# Mutating a minibinder against a lactate utilization protein

The target is a lactate utilization protein from Bacillota.

Target sequence: MDQHKNQLFEIKKKELKKAFQRNGIECLFLENKQELLDYLKTYLKDNKTVGVGGSMTLFETGVIDLLRKSPVQFLDRYQKDLTRDEVEDIFHQSLLADLYLTSSNAIDMQGNLYNIDGNGNRVAAMIYGPKKVLVIVGKNKIVEDEQAAIQYIQNVSAPANAMRLNKKTPCVQTGKCMNCQSDERICSMYTKISRQKQGRMSVFVIN

Starting binder sequence: DEELDEYLFDVGFDDNDPESYELAAELLEKFKKKKGLKEYTYGMVTTLFIAMVEEGDNFTPEKGLKKLEEWLAKQ

Predicted structure:
Amino acid sequence: MDQHKNQLFEIKKKELKKAFQRNGIECLFLENKQELLDYLKTYLKDNKTVGVGGSMTLFETGVIDLLRKSPVQFLDRYQKDLTRDEVEDIFHQSLLADLYLTSSNAIDMQGNLYNIDGNGNRVAAMIYGPKKVLVIVGKNKIVEDEQAAIQYIQNVSAPANAMRLNKKTPCVQTGKCMNCQSDERICSMYTKISRQKQGRMSVFVIN
Amino acid sequence: DEELDEYLFDVGFDDNDPESYELAAELLEKFKKKKGLKEYTYGMVTTLFIAMVEEGDNFTPEKGLKKLEEWLAKQ
Repeated sequence: MDQHKNQLFEIKKKELKKAFQRNGIECLFLENKQELLDYLKTYLKDNKTVGVGGSMTLFETGVIDLLRKSPVQFLDRYQKDLTRDEVEDIFHQSLLADLYLTSSNAIDMQGNLYNIDGNGNRVAAMIYGPKKVLVIVGKNKIVEDEQAAIQYIQNVSAPANAMRLNKKTPCVQTGKCMNCQSDERICSMYTKISRQKQGRMSVFVIN
Repeated sequence: DEELDEYLFDVGFDDNDPESYELAAELLEKFKKKKGLKEYTYGMVTTLFIAMVEEGDNFTPEKGLKKLEEWLAKQ
């Protein structure tokens, strides 16, 4: 039983890696958090500037702690005593970083990345600016195609947050995102990345 | 509160964990009101975010409020 599920997943891994490669994006599958951290150390040996996008995944995997202990110039947006101006300065500096690490809201089997963002600093850095971008996701973020990604993000990620904080949006009343123009909308930017210059972006999928 | 939502979203609460998002918002609103603060700050939101991630399933509202108190004392 487990052998057949493992064989199917190995086929999907191969297909996903090929799809991303067609889009100029490297895709690696890593077994666990420790393998991820060991692999990232190969990027962190030099005195490079490194920025990060807002991501719970980067904390849960130990990446933030690794960056703080590394000899890089970490543009650490998670410092507790930063003023608004200091955080915005870090966001701007991160657009010029040697390395940028973040997560993604979904990836599909055609080798695309999907993000929804309110402020825009994360998706801007993913699109253009940093010399190298590393995107870290759990395998649960893999969906079949663009329609599945849109449905997932619109119906699970953004509306769930809106339901918790903003009772006036249409998605609170229906449980589905309706692309509303409410004054209290927090999901303001919707991006699909379907191509990158060869060598700029790598996706690390954690099992 | 649009400013609070922007900070929560930006720090990383958009990562498919709406229960953590709502809990964080409730705690920050309660803390702000209790302490008579005029505005939310990035440091306040980041402090709670880190506490929630580091504690994981062991997180409690009391632990979060304690971290916010410690942070405020340093301001």

All structures and binding effects described here are computed predictions, not measurements.

## Step 1: F9R and D14T

With F9R and D14T applied, predicted binding is reduced relative to the starting design, the first parent. In binder helix 1, Phe9 rests against target Ile116 and Ile186, whereas arginine only grazes Gly118. In the following binder loop, threonine gives up Asp14's salt bridge to target Arg122. A charge beside two isoleucines is a plausible liability, but the two mutations' effects cannot be separated. The parent stays.

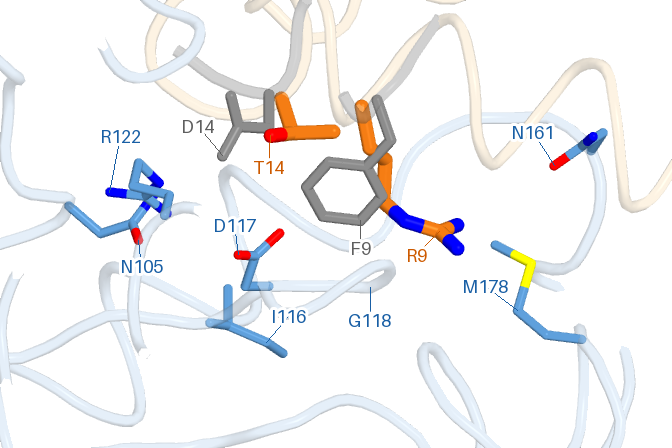
F9R and D14T near target Ile116, Gly118 and Arg122, with old side chains gray, new ones orange and target residues blue. Here and below, any dashes link polar atoms that lie close in one sampled model; some don't hold up in repeat predictions, and the text doesn't count them.

## Step 2: F9W

Status of F9W: predicted affinity is retained from the parent. Tryptophan keeps phenylalanine's packing against target Ile116 and Ile186 and also reaches Cys187. Elsewhere, hydrogen bonds from binder Asp10 to target Asn121 and binder Asn16 to target Tyr152 disappear. The patch seems to accept a larger ring without rewarding it, and Phe9 stays.

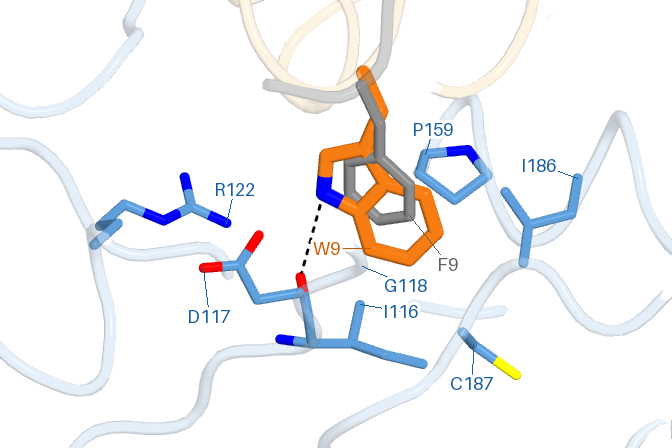
F9W beside target Ile116, Ile186 and Cys187.

## Step 3: F13L

Flag on F13L: little change in computed affinity. Phe13, in the binder loop, lies against target Met56, which the smaller leucine hardly reaches. Full aromatic contact here appears dispensable. The mutation is not kept.

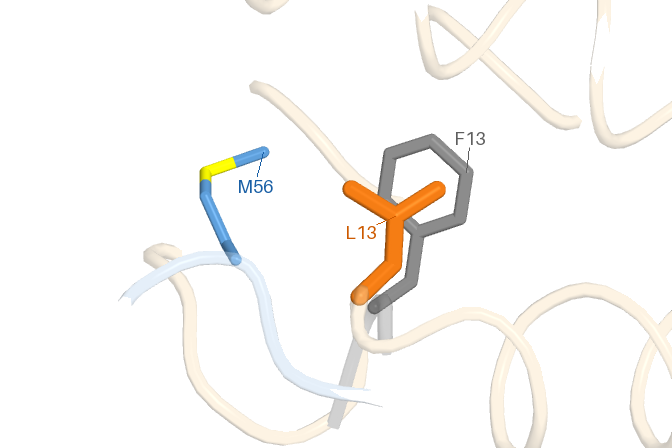
F13L beside target Met56.

## Step 4: V11E

The V11E variant is predicted to bind far worse than the parent. Binder Val11, at the end of helix 1, packs against target Tyr78 and hydrogen-bonds to it through the backbone. The variant cannot be placed reliably on the target, so its contacts are unknown. One possible cause is the cost of stripping water from a carboxylate where a small nonpolar group fits. Val11 stays.

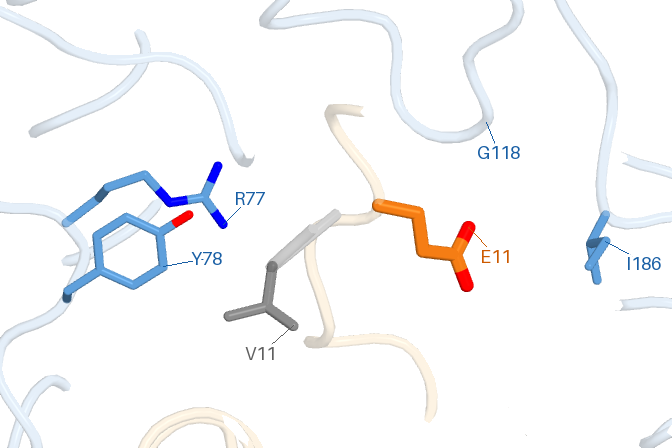
V11E, overlaid on the parent's pose, near target Arg77 and Tyr78.

## Step 5: P18A

With P18A applied, binding is expected to be maintained. Pro18 in binder helix 2 only brushes target Ala160. Alanine packs against target Ala160 and Arg164 and makes a backbone hydrogen bond to the latter. Binder Asp15 and Asn16 lose hydrogen bonds to target Thr57 and Tyr152, respectively, which may offset the gains. The parent is unchanged.

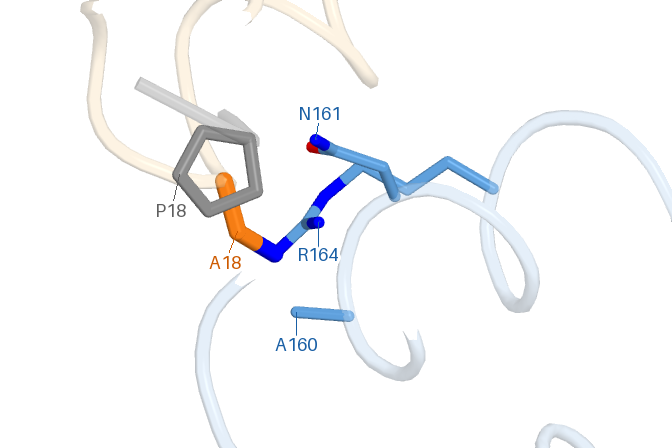
P18A near target Ala160, Asn161 and Arg164.

## Step 6: E3Q

Status of E3Q: modelled affinity is level with the parent. Glu3 in binder helix 1 forms a salt bridge with target Arg84, while neutral glutamine finds no lasting partner. Binder Glu6 pairs with that arginine instead, perhaps compensating. The mutation is set aside.

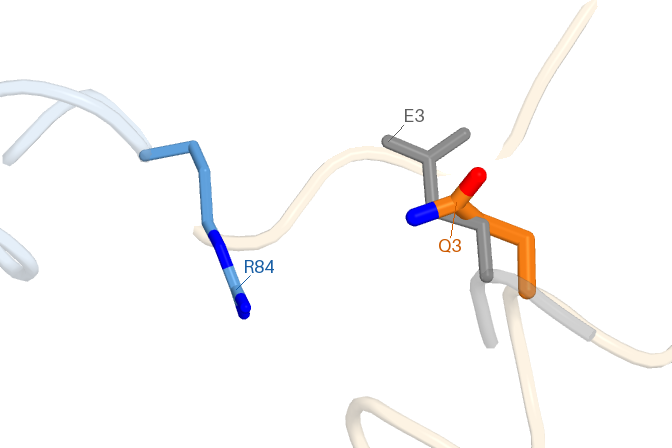
E3Q beside target Arg84.

## Step 7: E6D

Flag on E6D: no appreciable effect on predicted affinity. Neither glutamate nor the shorter aspartate holds a steady target contact from this helix 1 position, and the charge is conserved, which fits a neutral result. The parent stays.

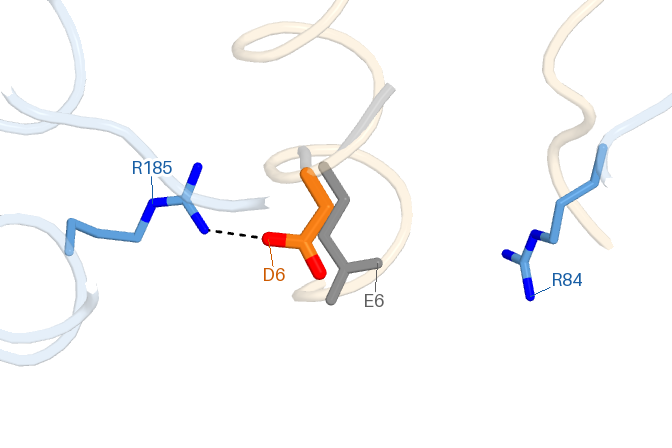
E6D near target Arg84 and Arg185.

## Step 8: D17S

The D17S variant comes out about the same in predicted binding. Binder loop residue Asp17 skims target Met56, and serine has no persistent contact. Other contacts are traded, but the aspartate itself seems to contribute little. The mutation is not carried forward.

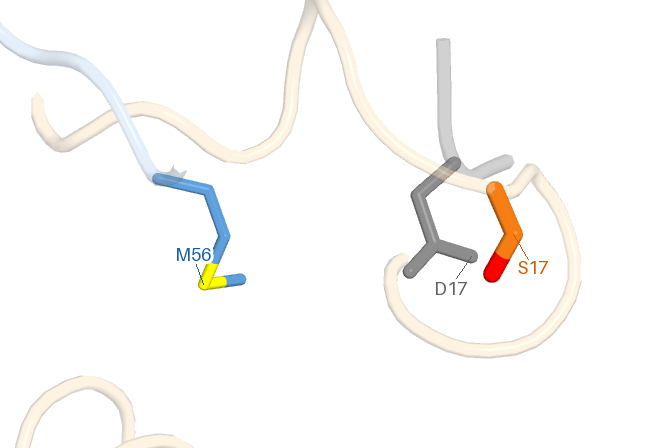
D17S near target Met56.

## Step 9: V11A and D14T

With V11A and D14T applied, computed binding is reduced. Binder Ala11 keeps the backbone hydrogen bond to target Tyr78 but, lacking valine's branches, no longer packs against it. Binder Thr14 loses the salt bridge to target Arg122 and only grazes Ser157 and Asn161. Both variants containing D14T fare worse, yet each carries another mutation that could be responsible. The pair is discarded.

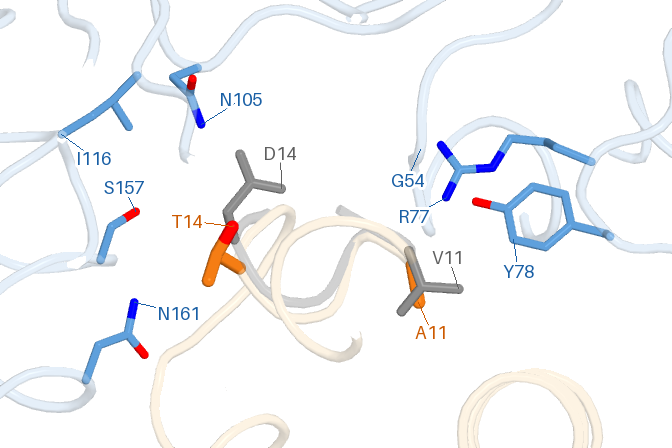
V11A and D14T near target Tyr78, Ser157 and Asn161.

## Step 10: E22W

Status of E22W: predicted affinity is retained. Glu22 in binder helix 2 has only marginal contact with target Arg164. Tryptophan lies against target Ala160 and Met163 and hydrogen-bonds to the Ala160 backbone. The contacts do not explain why this brings no gain, and Glu22 stays.

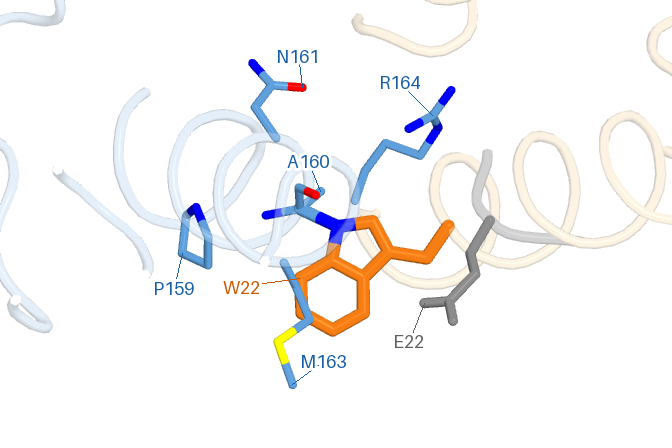
E22W near target Ala160, Met163 and Arg164.

## Step 11: D14F and W71Y

Flag on D14F with W71Y: modelled affinity is roughly unchanged. Binder Phe14 replaces the salt bridge with packing against target Ser55, Ser103, Asn105 and Arg122, plus a backbone hydrogen bond to Ser157. In binder helix 4, tyrosine loses Trp71's hydrogen bond to the target Lys80 backbone and just brushes Asp81. A charge at binder position 14 thus appears replaceable, although opposing effects of the two mutations could cancel. Neither is kept.

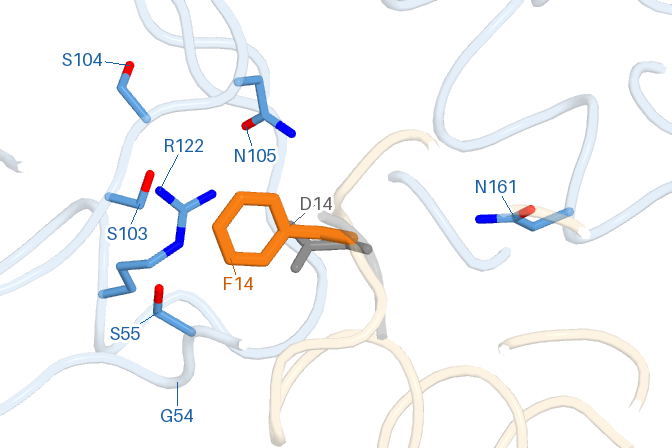
D14F among target Ser55, Ser103, Asn105 and Arg122.

## Step 12: F9M

The F9M variant is predicted to bind the target better. Methionine keeps phenylalanine's contact with target Ile116 and packs against Asp117 in place of Ile186. Binder Asp15 gains hydrogen bonds to target Ser55 and the Met56 backbone, and binder Ile50 takes over from Thr46 against target Tyr78. Since tryptophan brings no benefit here, a flexible nonpolar chain may fit better than a rigid ring. This variant becomes the parent.

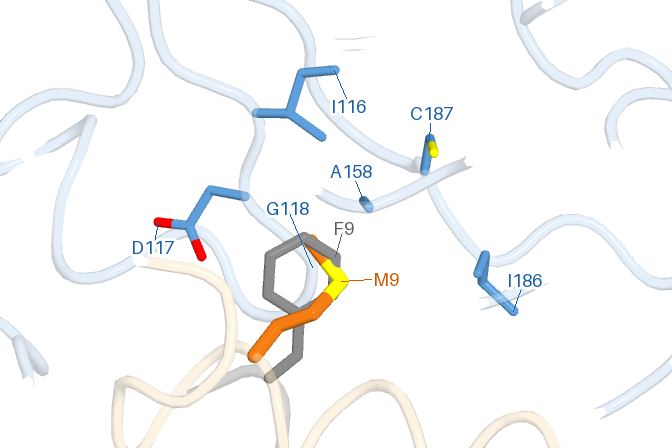
F9M beside target Ile116, Asp117 and Ile186.

## Step 13: E6I and Y42Q

With E6I and Y42Q applied, predicted binding is enhanced. In the current parent, binder Glu6 pairs with target Arg84; isoleucine instead packs against target Asn119. In binder helix 3, Tyr42 hydrogen-bonds to target Arg77 and touches Val87, whereas glutamine fits against Thr83, Arg84 and Val87 and hydrogen-bonds to Arg84.

New salt bridges join binder Asp10 to target Arg84 and binder Asp5 to target Arg164, and the binder Met9 backbone bonds to target Arg122. Better pairing of these arginines may explain the gain, though neither mutation can be credited alone. Both enter the parent.

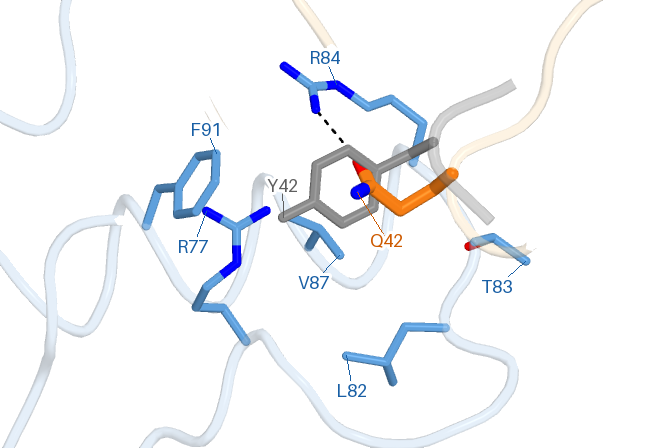
Y42Q near target Arg77, Thr83, Arg84 and Val87.

## Step 14: V53A

Status of V53A: predicted affinity is sharply diminished versus the parent. Val53 in binder helix 3 sits against target Phe59. The variant yields no trustworthy bound arrangement, so the cause can only be inferred: removing two methyl groups may undermine the hydrophobic patch that valine forms with binder Phe49 and Ile50. Val53 stays.

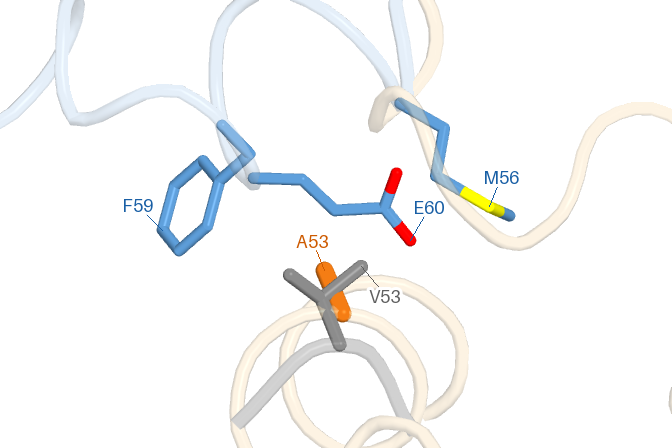
V53A, overlaid on the parent's pose, near target Met56, Phe59 and Glu60.

## Step 15: D1I

Flag on D1I: computed affinity hardly moves. The binder's N-terminal aspartate only skims target Leu165, and isoleucine settles on no partner. The chain end probably lies too far out for added hydrophobicity to help. The parent stays.

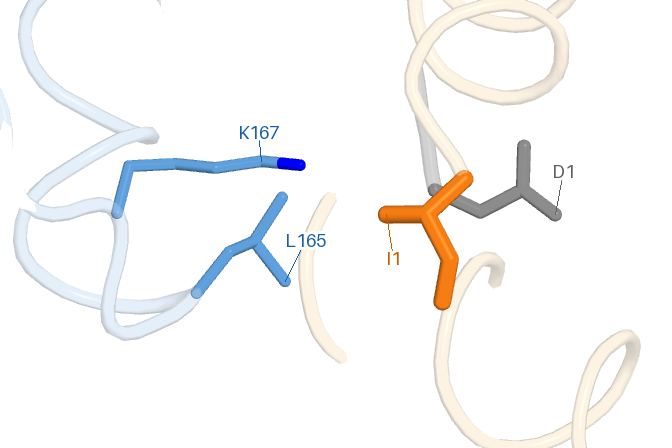
D1I near target Leu165 and Lys167.

## Step 16: D17F

The D17F variant is expected to bind about as well as the parent. Binder Asp17 now grazes target Val156, while phenylalanine packs against target Met56 and Glu60. As with serine earlier, this loop position seems fairly indifferent to its side chain. The mutation is not kept.

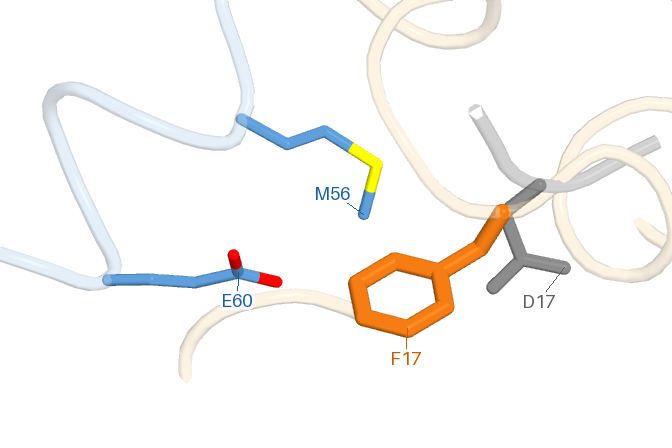
D17F beside target Met56 and Glu60.

## Step 17: D14A

With D14A applied, modelled binding is enhanced. Alanine gives up the salt bridge to target Arg122 and makes a backbone hydrogen bond to target Asn105. Binder Asp15 takes over the arginine, binder Val11 adds packing against target Arg77, and binder Val53 reaches target Met56, while hydrogen bonds to target Thr57, Asn121 and Arg122 are lost.

A small side chain may let the loop settle differently. Neither threonine nor phenylalanine produces this handover, though both come with second mutations on an earlier parent. D14A joins the parent.

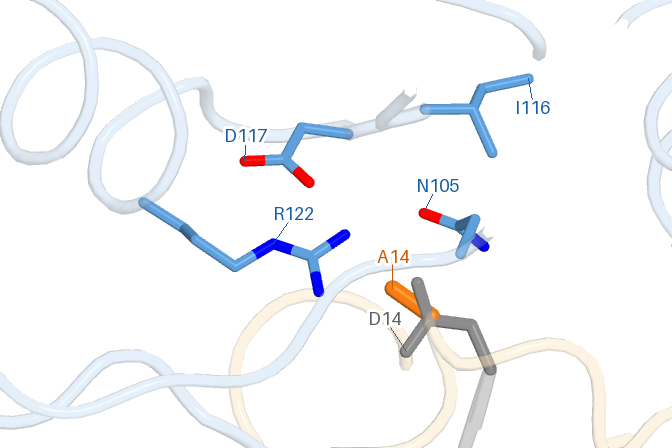
D14A near target Asn105 and Arg122.

## Step 18: N16I

Status of N16I: predicted affinity falls far below the parent's. Binder loop residue Asn16 now nestles against target Asn105 and hydrogen-bonds to both its backbone and side chain. Isoleucine has no amide to make those bonds and lies against target Met56 instead. Binder Asp15 also loses its salt bridge to target Arg122, and binder Val11 its packing against target Arg77, suggesting that the asparagine holds the loop in position. Asn16 stays.

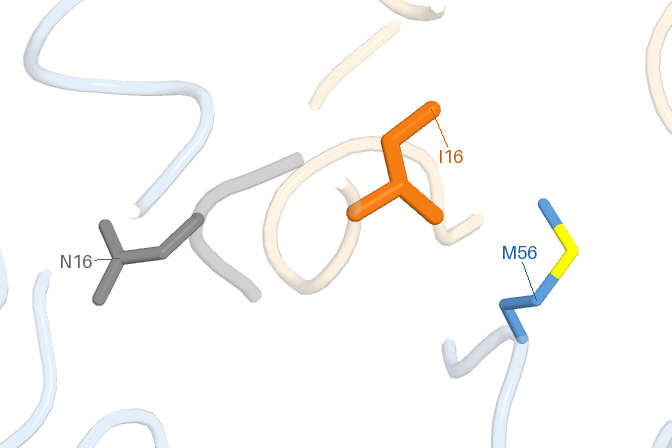
N16I near target Met56, with the parent binder overlaid on the variant's pose.

## The resulting design

The best design is the step 17 variant, carrying E6I, F9M, D14A and Y42Q. It is predicted to bind far better than the start, and its interface is modelled with confidence.

Final binder sequence: DEELDIYLMDVGFADNDPESYELAAELLEKFKKKKGLKEYTQGMVTTLFIAMVEEGDNFTPEKGLKKLEEWLAKQ

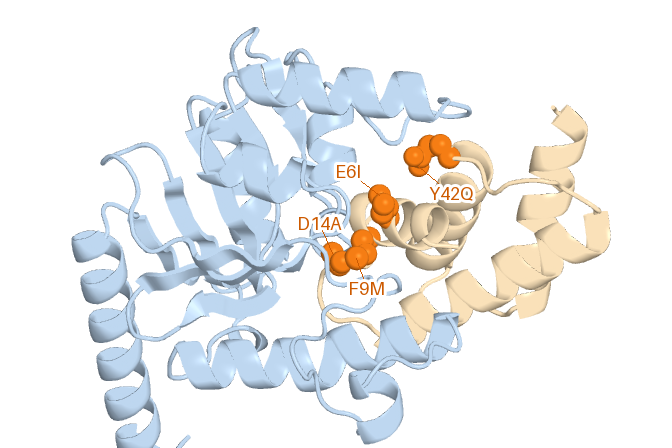
The final complex, with the target pale blue, the binder pale orange and side chains that differ from the start as orange spheres.

## What this target wants from a binder

The predictions favor nonpolar side chains at three binder positions: a flexible methionine at 9 against target Ile116, valine at 11 against target Arg77 and Tyr78, and valine at 53 against target Met56 and Phe59. Binder Phe49 and Ile50 complete that last patch, though neither is tested by mutation.

In the binder loop, they favor a small alanine at 14 and a hydrogen-bonding asparagine at 16, both engaging target Asn105, with binder Asp15 paired to target Arg122. Binder Asp5 and Glu29 meet target Arg164, and binder Asp10 meets target Arg77 and Arg84, so acidic groups appear to suit these untested sites. Binder Ile6 and Gln42 are favored as a pair.

The predictions argue most strongly against glutamate at binder position 11, shrinking Val53 to alanine, and replacing Asn16 with a nonpolar isoleucine. Arginine at 9, alanine at 11 and threonine at 14 are suspect, but only from paired mutations. Extra packing at 17, 18 or 22 brings no predicted gain, so preserving the hydrophobic fit and the loop's hydrogen bonds to target Asn105 appears to matter more than enlarging the interface.